Q: Which surface of the target, a glutaredoxin domain-containing protein from Debaryomycetaceae yeasts, does the binder cover?

Target sequence: MFEWITSWFQAEPVPIEIKTDIDHTVNSNKVVVYSKTYCPYCSSTKSLFENLKVPNVKVVELNLLNKGSLIQRGLYEKTGQNTVPNIFINQKHVGGNSDLQALNAQGKLKQLLE

Starting binder: SLSRRERERFKNKYLNKFKRKLGGRFNEFAEQMFYDFMYRMLQEYGGLSEEEFERILDEAFDLFVENFKRKYLQ

Co-folded model of the target and the binder:
Amino acid sequence: MFEWITSWFQAEPVPIEIKTDIDHTVNSNKVVVYSKTYCPYCSSTKSLFENLKVPNVKVVELNLLNKGSLIQRGLYEKTGQNTVPNIFINQKHVGGNSDLQALNAQGKLKQLLE
Amino acid sequence: SLSRRERERFKNKYLNKFKRKLGGRFNEFAEQMFYDFMYRMLQEYGGLSEEEFERILDEAFDLFVENFKRKYLQ
Repeated sequence: MFEWITSWFQAEPVPIEIKTDIDHTVNSNKVVVYSKTYCPYCSSTKSLFENLKVPNVKVVELNLLNKGSLIQRGLYEKTGQNTVPNIFINQKHVGGNSDLQALNAQGKLKQLLE
Repeated sequence: SLSRRERERFKNKYLNKFKRKLGGRFNEFAEQMFYDFMYRMLQEYGGLSEEEFERILDEAFDLFVENFKRKYLQ
């Protein structure tokens, strides 16, 4: 009936290929936003990068990937963050939307994007 | 099928129910898991009438809350 709900809360080991995929994505792209299409905070993050005209932002929509839940758990193991957006700039973990907005308000985001 | 306005009302109604059931233990992670739950419910059952959807949602929601509490609030 709703077996998917019960299964959703069961822990699975994060496969090495998921961890390798995260590392490759973060190392290959200047800006990475792990996102979900229905998340307002993710929309705010995307809008900020658009307004700043940051080119080539890599957006990974986890809800559109079969392995999105595993990727999110892998991100948690790597960063300690279990929410989206989950943002990386120049291989550094920035955090979520509030962290990004704070960096911009402090005048520090442009420097980080270099 | 559910209209965009009806979908928003269900999301708000059941988010408030979830907040009440968790109380002070509600946080951003709980909120995001709730939105993940609602996204899937609307994808699978959003084609039903409002009455049928709410009936199914009530059952699924109770199971979701039970499992969330057991996993994260024990």

A: It covers the target's greasy N-terminal stretch, with F2, W4, I5, T6, W8 and F9, and a more polar area around K36, Y38, N63 and N82 to V84. The binder's second helix spans both areas, while its third lies along the N-terminal stretch. All structures and outcomes here are computed, and none is measured.

Q: What happens in the first round, with E28S in the binder's second helix?

A: It underperforms the starting design in silico. E28 rests against the target's T83, which the shorter serine only grazes, so reach probably matters here. The start remains the working design.

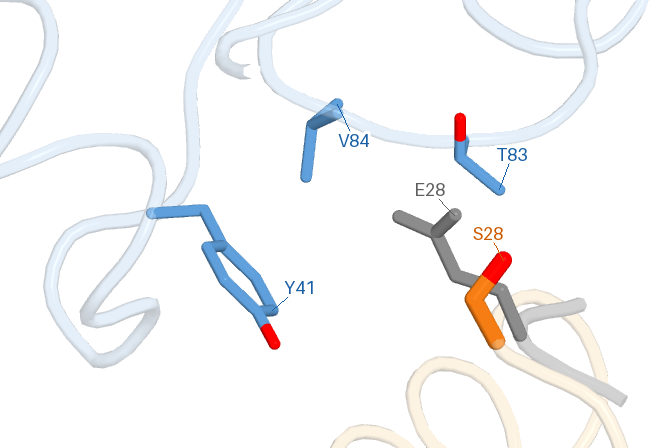
E28S is shown near the target's Y41, T83 and V84, with the old side chain gray, the new one orange and target residues blue. Here and below, any dashes link polar atoms that lie close in one sampled model; some don't hold up in repeat predictions, and the text doesn't count them.

Q: What about Y39L, further along that helix?

A: Predicted affinity decreases, and the mutation is dropped. The binder's Y39 lies against the target's Y38 and hydrogen bonds to its N63. Leucine keeps the Y38 contact but has no hydroxyl, and the missing hydrogen bond is a likely cost.

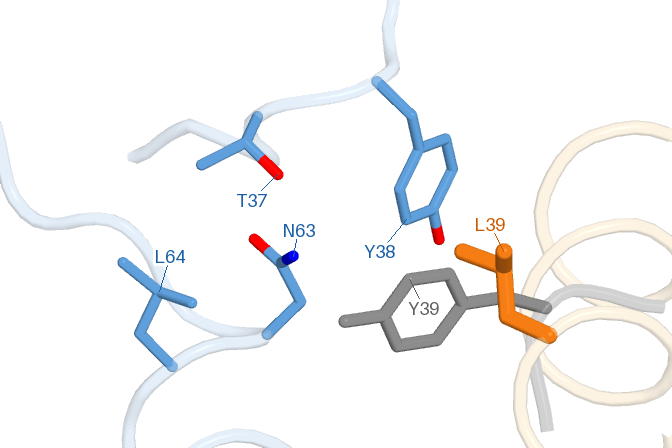
Y39L is shown with the target's T37, Y38, N63 and L64.

Q: How does F64N fare in the third helix?

A: It is expected to reduce affinity, so F64 stays. The phenylalanine sits against the target's W8 and F9, whereas asparagine merely brushes W4. The binder's L63 also loses the target's I5. New contacts with the target's P40 and Y41 apparently cannot make up for putting a small polar group among aromatic rings.

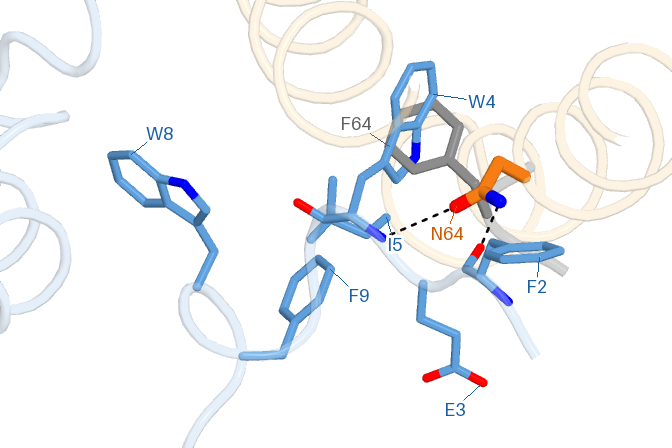
F64N is shown with the target's F2, W4, I5, W8 and F9.

Q: And A60D, one turn earlier?

A: It is predicted to be severely damaging and is discarded. A60 tucks against the target's F2. Aspartate touches I5 instead, and the binder's Y45 and I56 lose F2 as well. A larger, charged side chain seems to disrupt the hydrophobic seat around that ring.

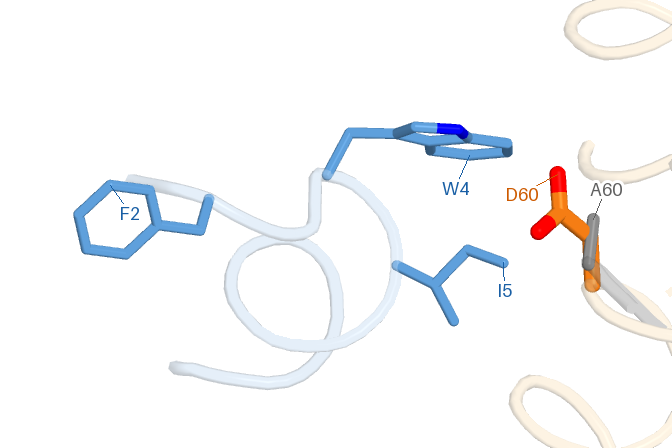
A60D is shown with the target's F2, W4 and I5.

Q: What does R40T do in the second helix?

A: It is predicted to be tolerated, with no real gain, so R40 is retained. Arginine and threonine both lean on the target's W4, which suggests that this contact needs neither a long side chain nor a positive charge.

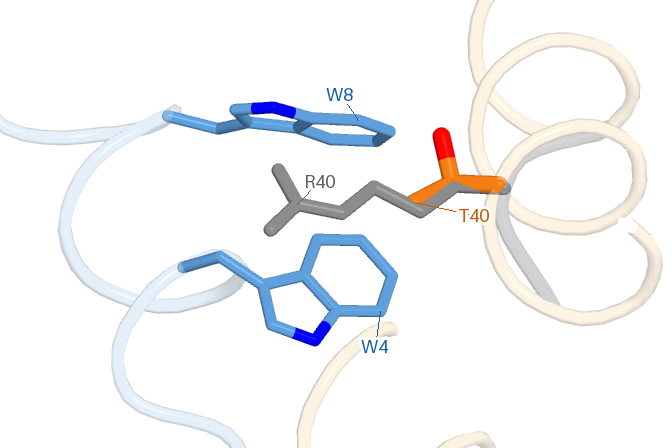
R40T is shown with the target's W4 and W8.

Q: Back at binder position 39, what comes of Y39D?

A: The binder is far less likely to bind, by the model, and Y39 stays. Like leucine, aspartate touches the target's Y38 but loses the hydrogen bond to N63. The steeper drop may come from placing a charge, with little nonpolar surface, against the Y38 ring.

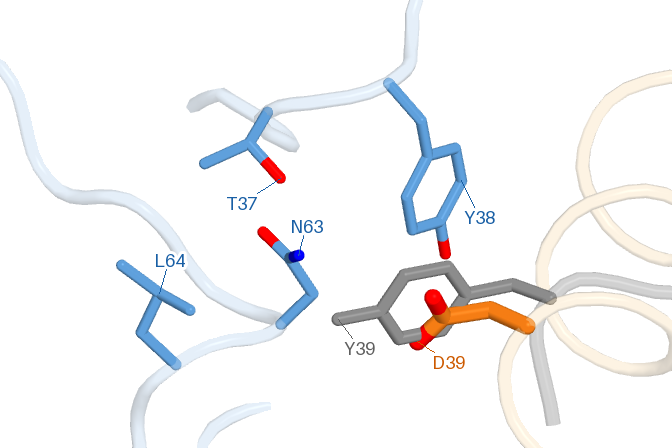
Y39D is shown with the target's T37, Y38, N63 and L64.

Q: What is the outcome of N67L, in the third helix?

A: Predicted affinity increases, and this becomes the working design. N67 touches the target's T6 and F9; leucine keeps both and also reaches I5. A hydrophobic side chain plausibly suits this greasy surface better than an amide, even though the binder's M33 and F64 lose contact with the target's W8.

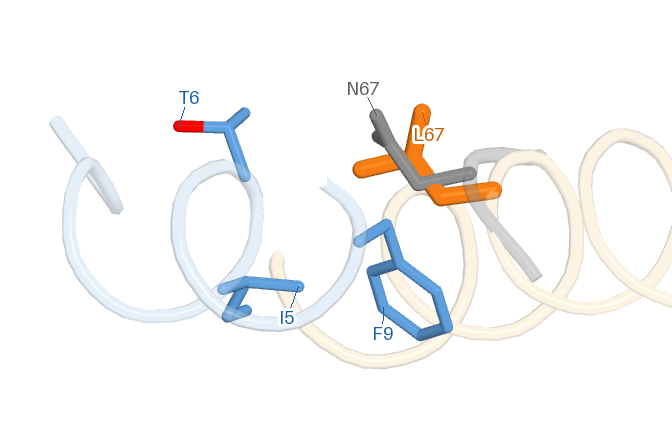
N67L is shown with the target's I5, T6 and F9.

Q: How about D36N, in the middle of the second helix?

A: It underperforms the working design by a wide margin in silico and is set aside. The binder's D36 lies against the target's W8, forms a salt bridge with K36 and hydrogen bonds to Y38. With asparagine, the binder cannot be placed reliably, so its new contacts are unknown. The side chains are similar in size, which points to the negative charge as the important feature.

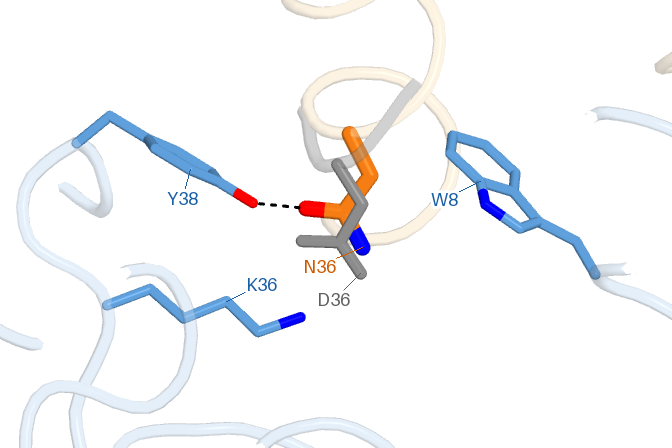
D36N is shown with the target's W8, K36 and Y38.

Q: Where does M41V leave the binder?

A: Predicted affinity is about the same, and M41 is kept. Both methionine and valine contact the target's W4. The binder's R40 picks up the target's W8, and its K71 hydrogen bonds to the backbone of F9, but these additions bring no clear benefit.

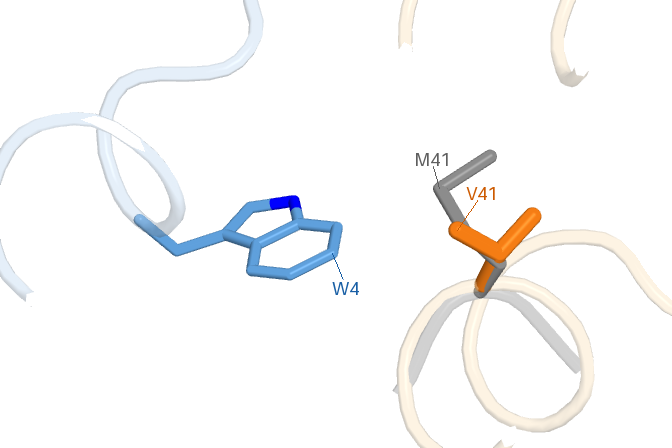
M41V is shown with the target's W4.

Q: What follows from Q32S, in the same helix?

A: It is expected to reduce affinity sharply, so Q32 stays. Glutamine fits against the target's T83 and V84 and hydrogen bonds to the V84 backbone. Serine makes no lasting contact with the target, and the binder's E28 loses a contact it has by now with the target's Y41. Serine is polar too, but presumably too short to reach the backbone.

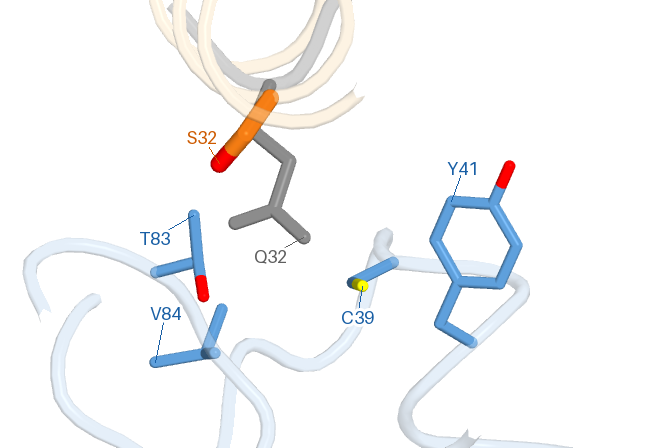
Q32S is shown with the target's C39, Y41, T83 and V84.

Q: What about K71A, near the binder's C-terminus?

A: It performs on a par with the working design in silico and is not adopted. Alanine touches the target's F9 just as lysine does, and the binder's F64 gains I5. The lysine's charge appears to contribute little.

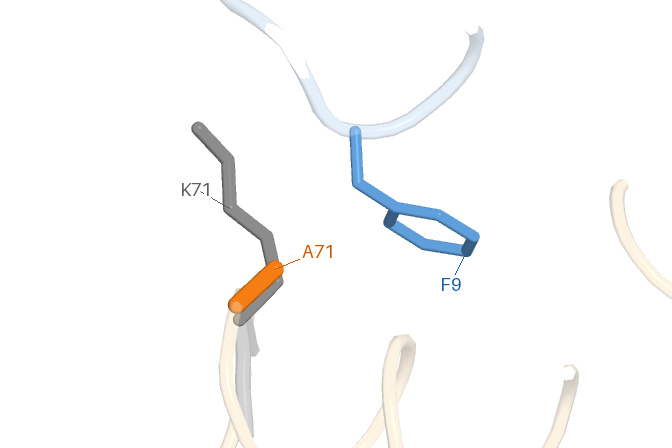
K71A is shown with the target's F9.

Q: And K71V at the same position?

A: This is also predicted to be tolerated, leaving the working design unchanged. Valine maintains the contact with the target's F9. Long, tiny and branched side chains all behave alike, so the position looks permissive.

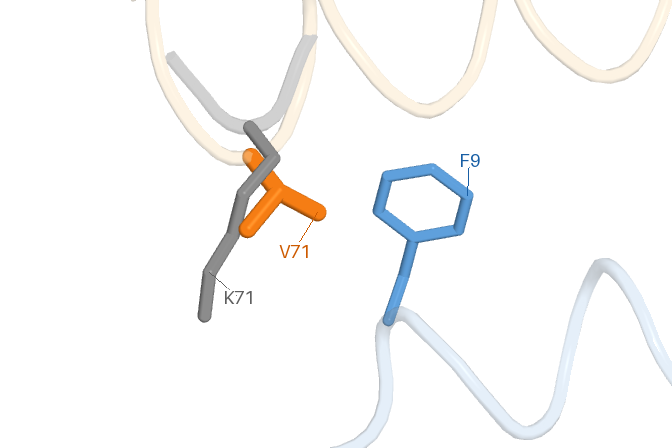
K71V is shown with the target's F9.

Q: How does E59D turn out, in the third helix?

A: The binder is about as likely to bind, by the model, and E59 remains. Aspartate keeps both the charge and the contact with the target's F2, so the extra carbon of glutamate seems dispensable.

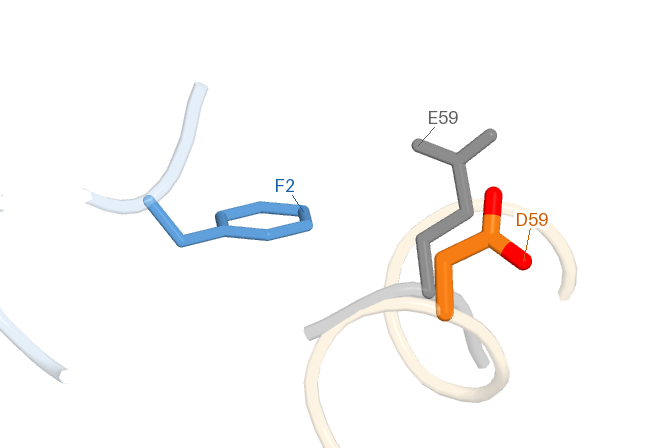
E59D is shown with the target's F2.

Q: What does the round with L67I show?

A: Predicted affinity decreases, so L67 stays. Isoleucine holds on to the target's T6 and F9 but misses I5, as asparagine does. The binder's M33 and F64 regain the target's W8, without rescuing the result. Since the two isomers are similarly hydrophobic, shape is the likely cause: isoleucine branches closer to the backbone, which also suits a helix less well.

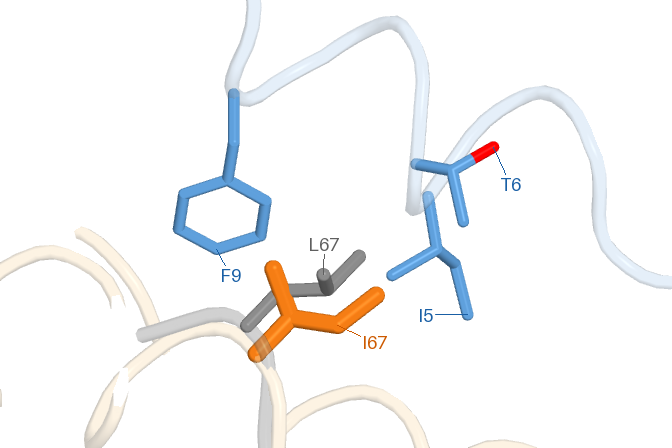
L67I is shown with the target's I5, T6 and F9.

Q: What is the result of F37L, in the second helix?

A: It outperforms the working design in silico and is carried forward alongside N67L. Leucine contacts the target's W4, I5 and W8, just as phenylalanine does. The differences lie nearby: the binder's M33 and F64 recover the target's W8, and M41 reaches F2. The smaller side chain may let its neighbours settle closer to the target.

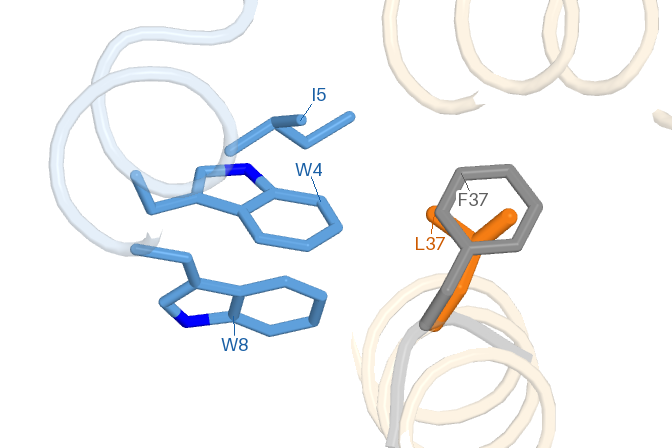
F37L is shown with the target's W4, I5 and W8.

Q: How does F29Y compare, earlier in that helix?

A: It is expected to leave affinity much the same, and F29 is kept. Either ring lies against the target's N82 and T83, and the added hydroxyl makes no hydrogen bond to the target.

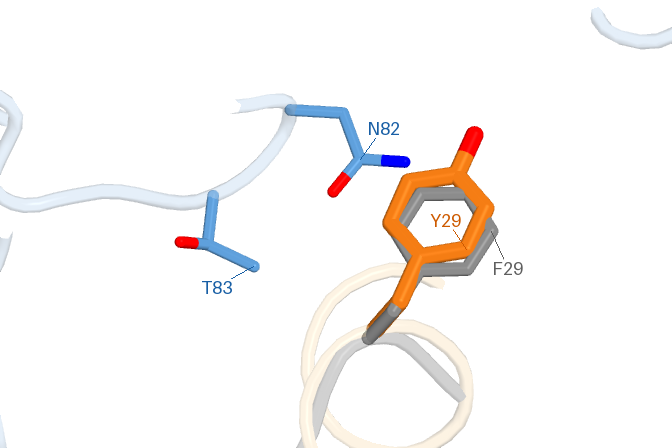
F29Y is shown with the target's N82 and T83.

Q: What happens with A60F, in the third helix?

A: It is predicted to be damaging, and A60 stays. Phenylalanine extends beyond the target's F2 to M1, W4 and I5, and the binder's R40 gains W8. However, the binder's M33 loses the target's W8, L37 loses W4, and D36 no longer nestles against K36. The bulky ring probably pushes other contacts apart. Taken with A60D, this suggests there is room for only a small side chain.

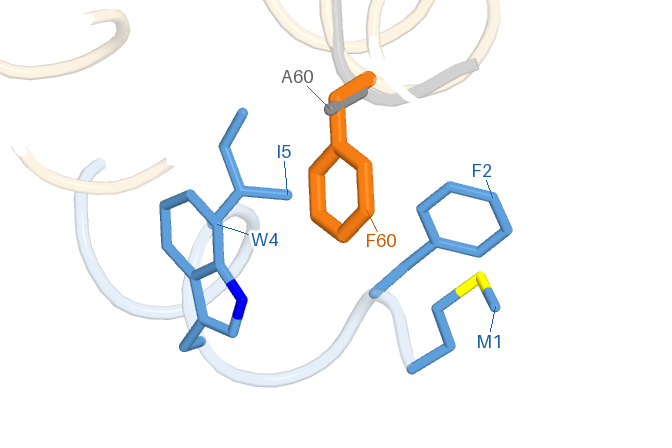
A60F is shown with the target's M1, F2, W4 and I5.

Q: Which design is best overall?

A: The one carrying N67L and F37L. It far outperforms the start in silico, and its interface is predicted with confidence.

Final binder: SLSRRERERFKNKYLNKFKRKLGGRFNEFAEQMFYDLMYRMLQEYGGLSEEEFERILDEAFDLFVELFKRKYLQ

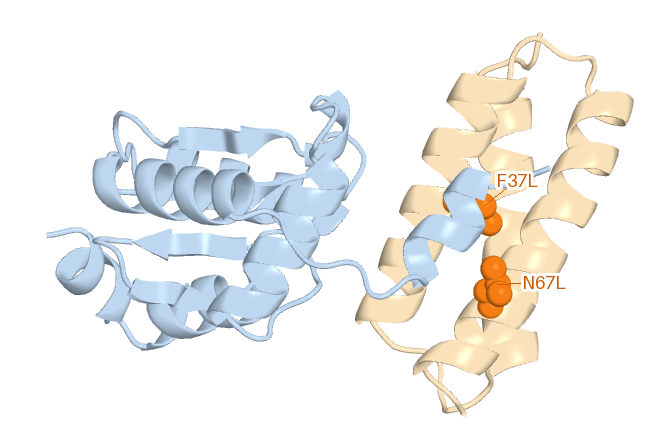
The final complex is shown with the target pale blue, the binder pale orange and the side chains that differ from the start as orange spheres.

Q: So what does this target want from a binder?

A: The predictions favor well-fitted hydrophobic side chains along the target's N-terminal stretch. That means leucine at binder position 37 against W4, I5 and W8, leucine at 67 beside T6 and F9, phenylalanine at 64 against W8 and F9, and a small alanine at 60 next to F2.

On the more polar area, they favor side chains with the right charge and reach. The binder's D36 pairs with the target's K36 and Y38, Q32 bonds to the target's V84 backbone, and Y39 covers the target's Y38 while bonding to N63. Glutamate is preferred to serine at binder position 28. Binder positions 29, 40, 41, 59 and 71 accept the substitutions tried, with no predicted gain.

The changes to avoid, by the model, are removing the charge at binder position 36, shortening 32, placing aspartate at 39 or 60, making 64 small and polar, and crowding 60. Touching more of the target helps only if the rest of the interface still fits.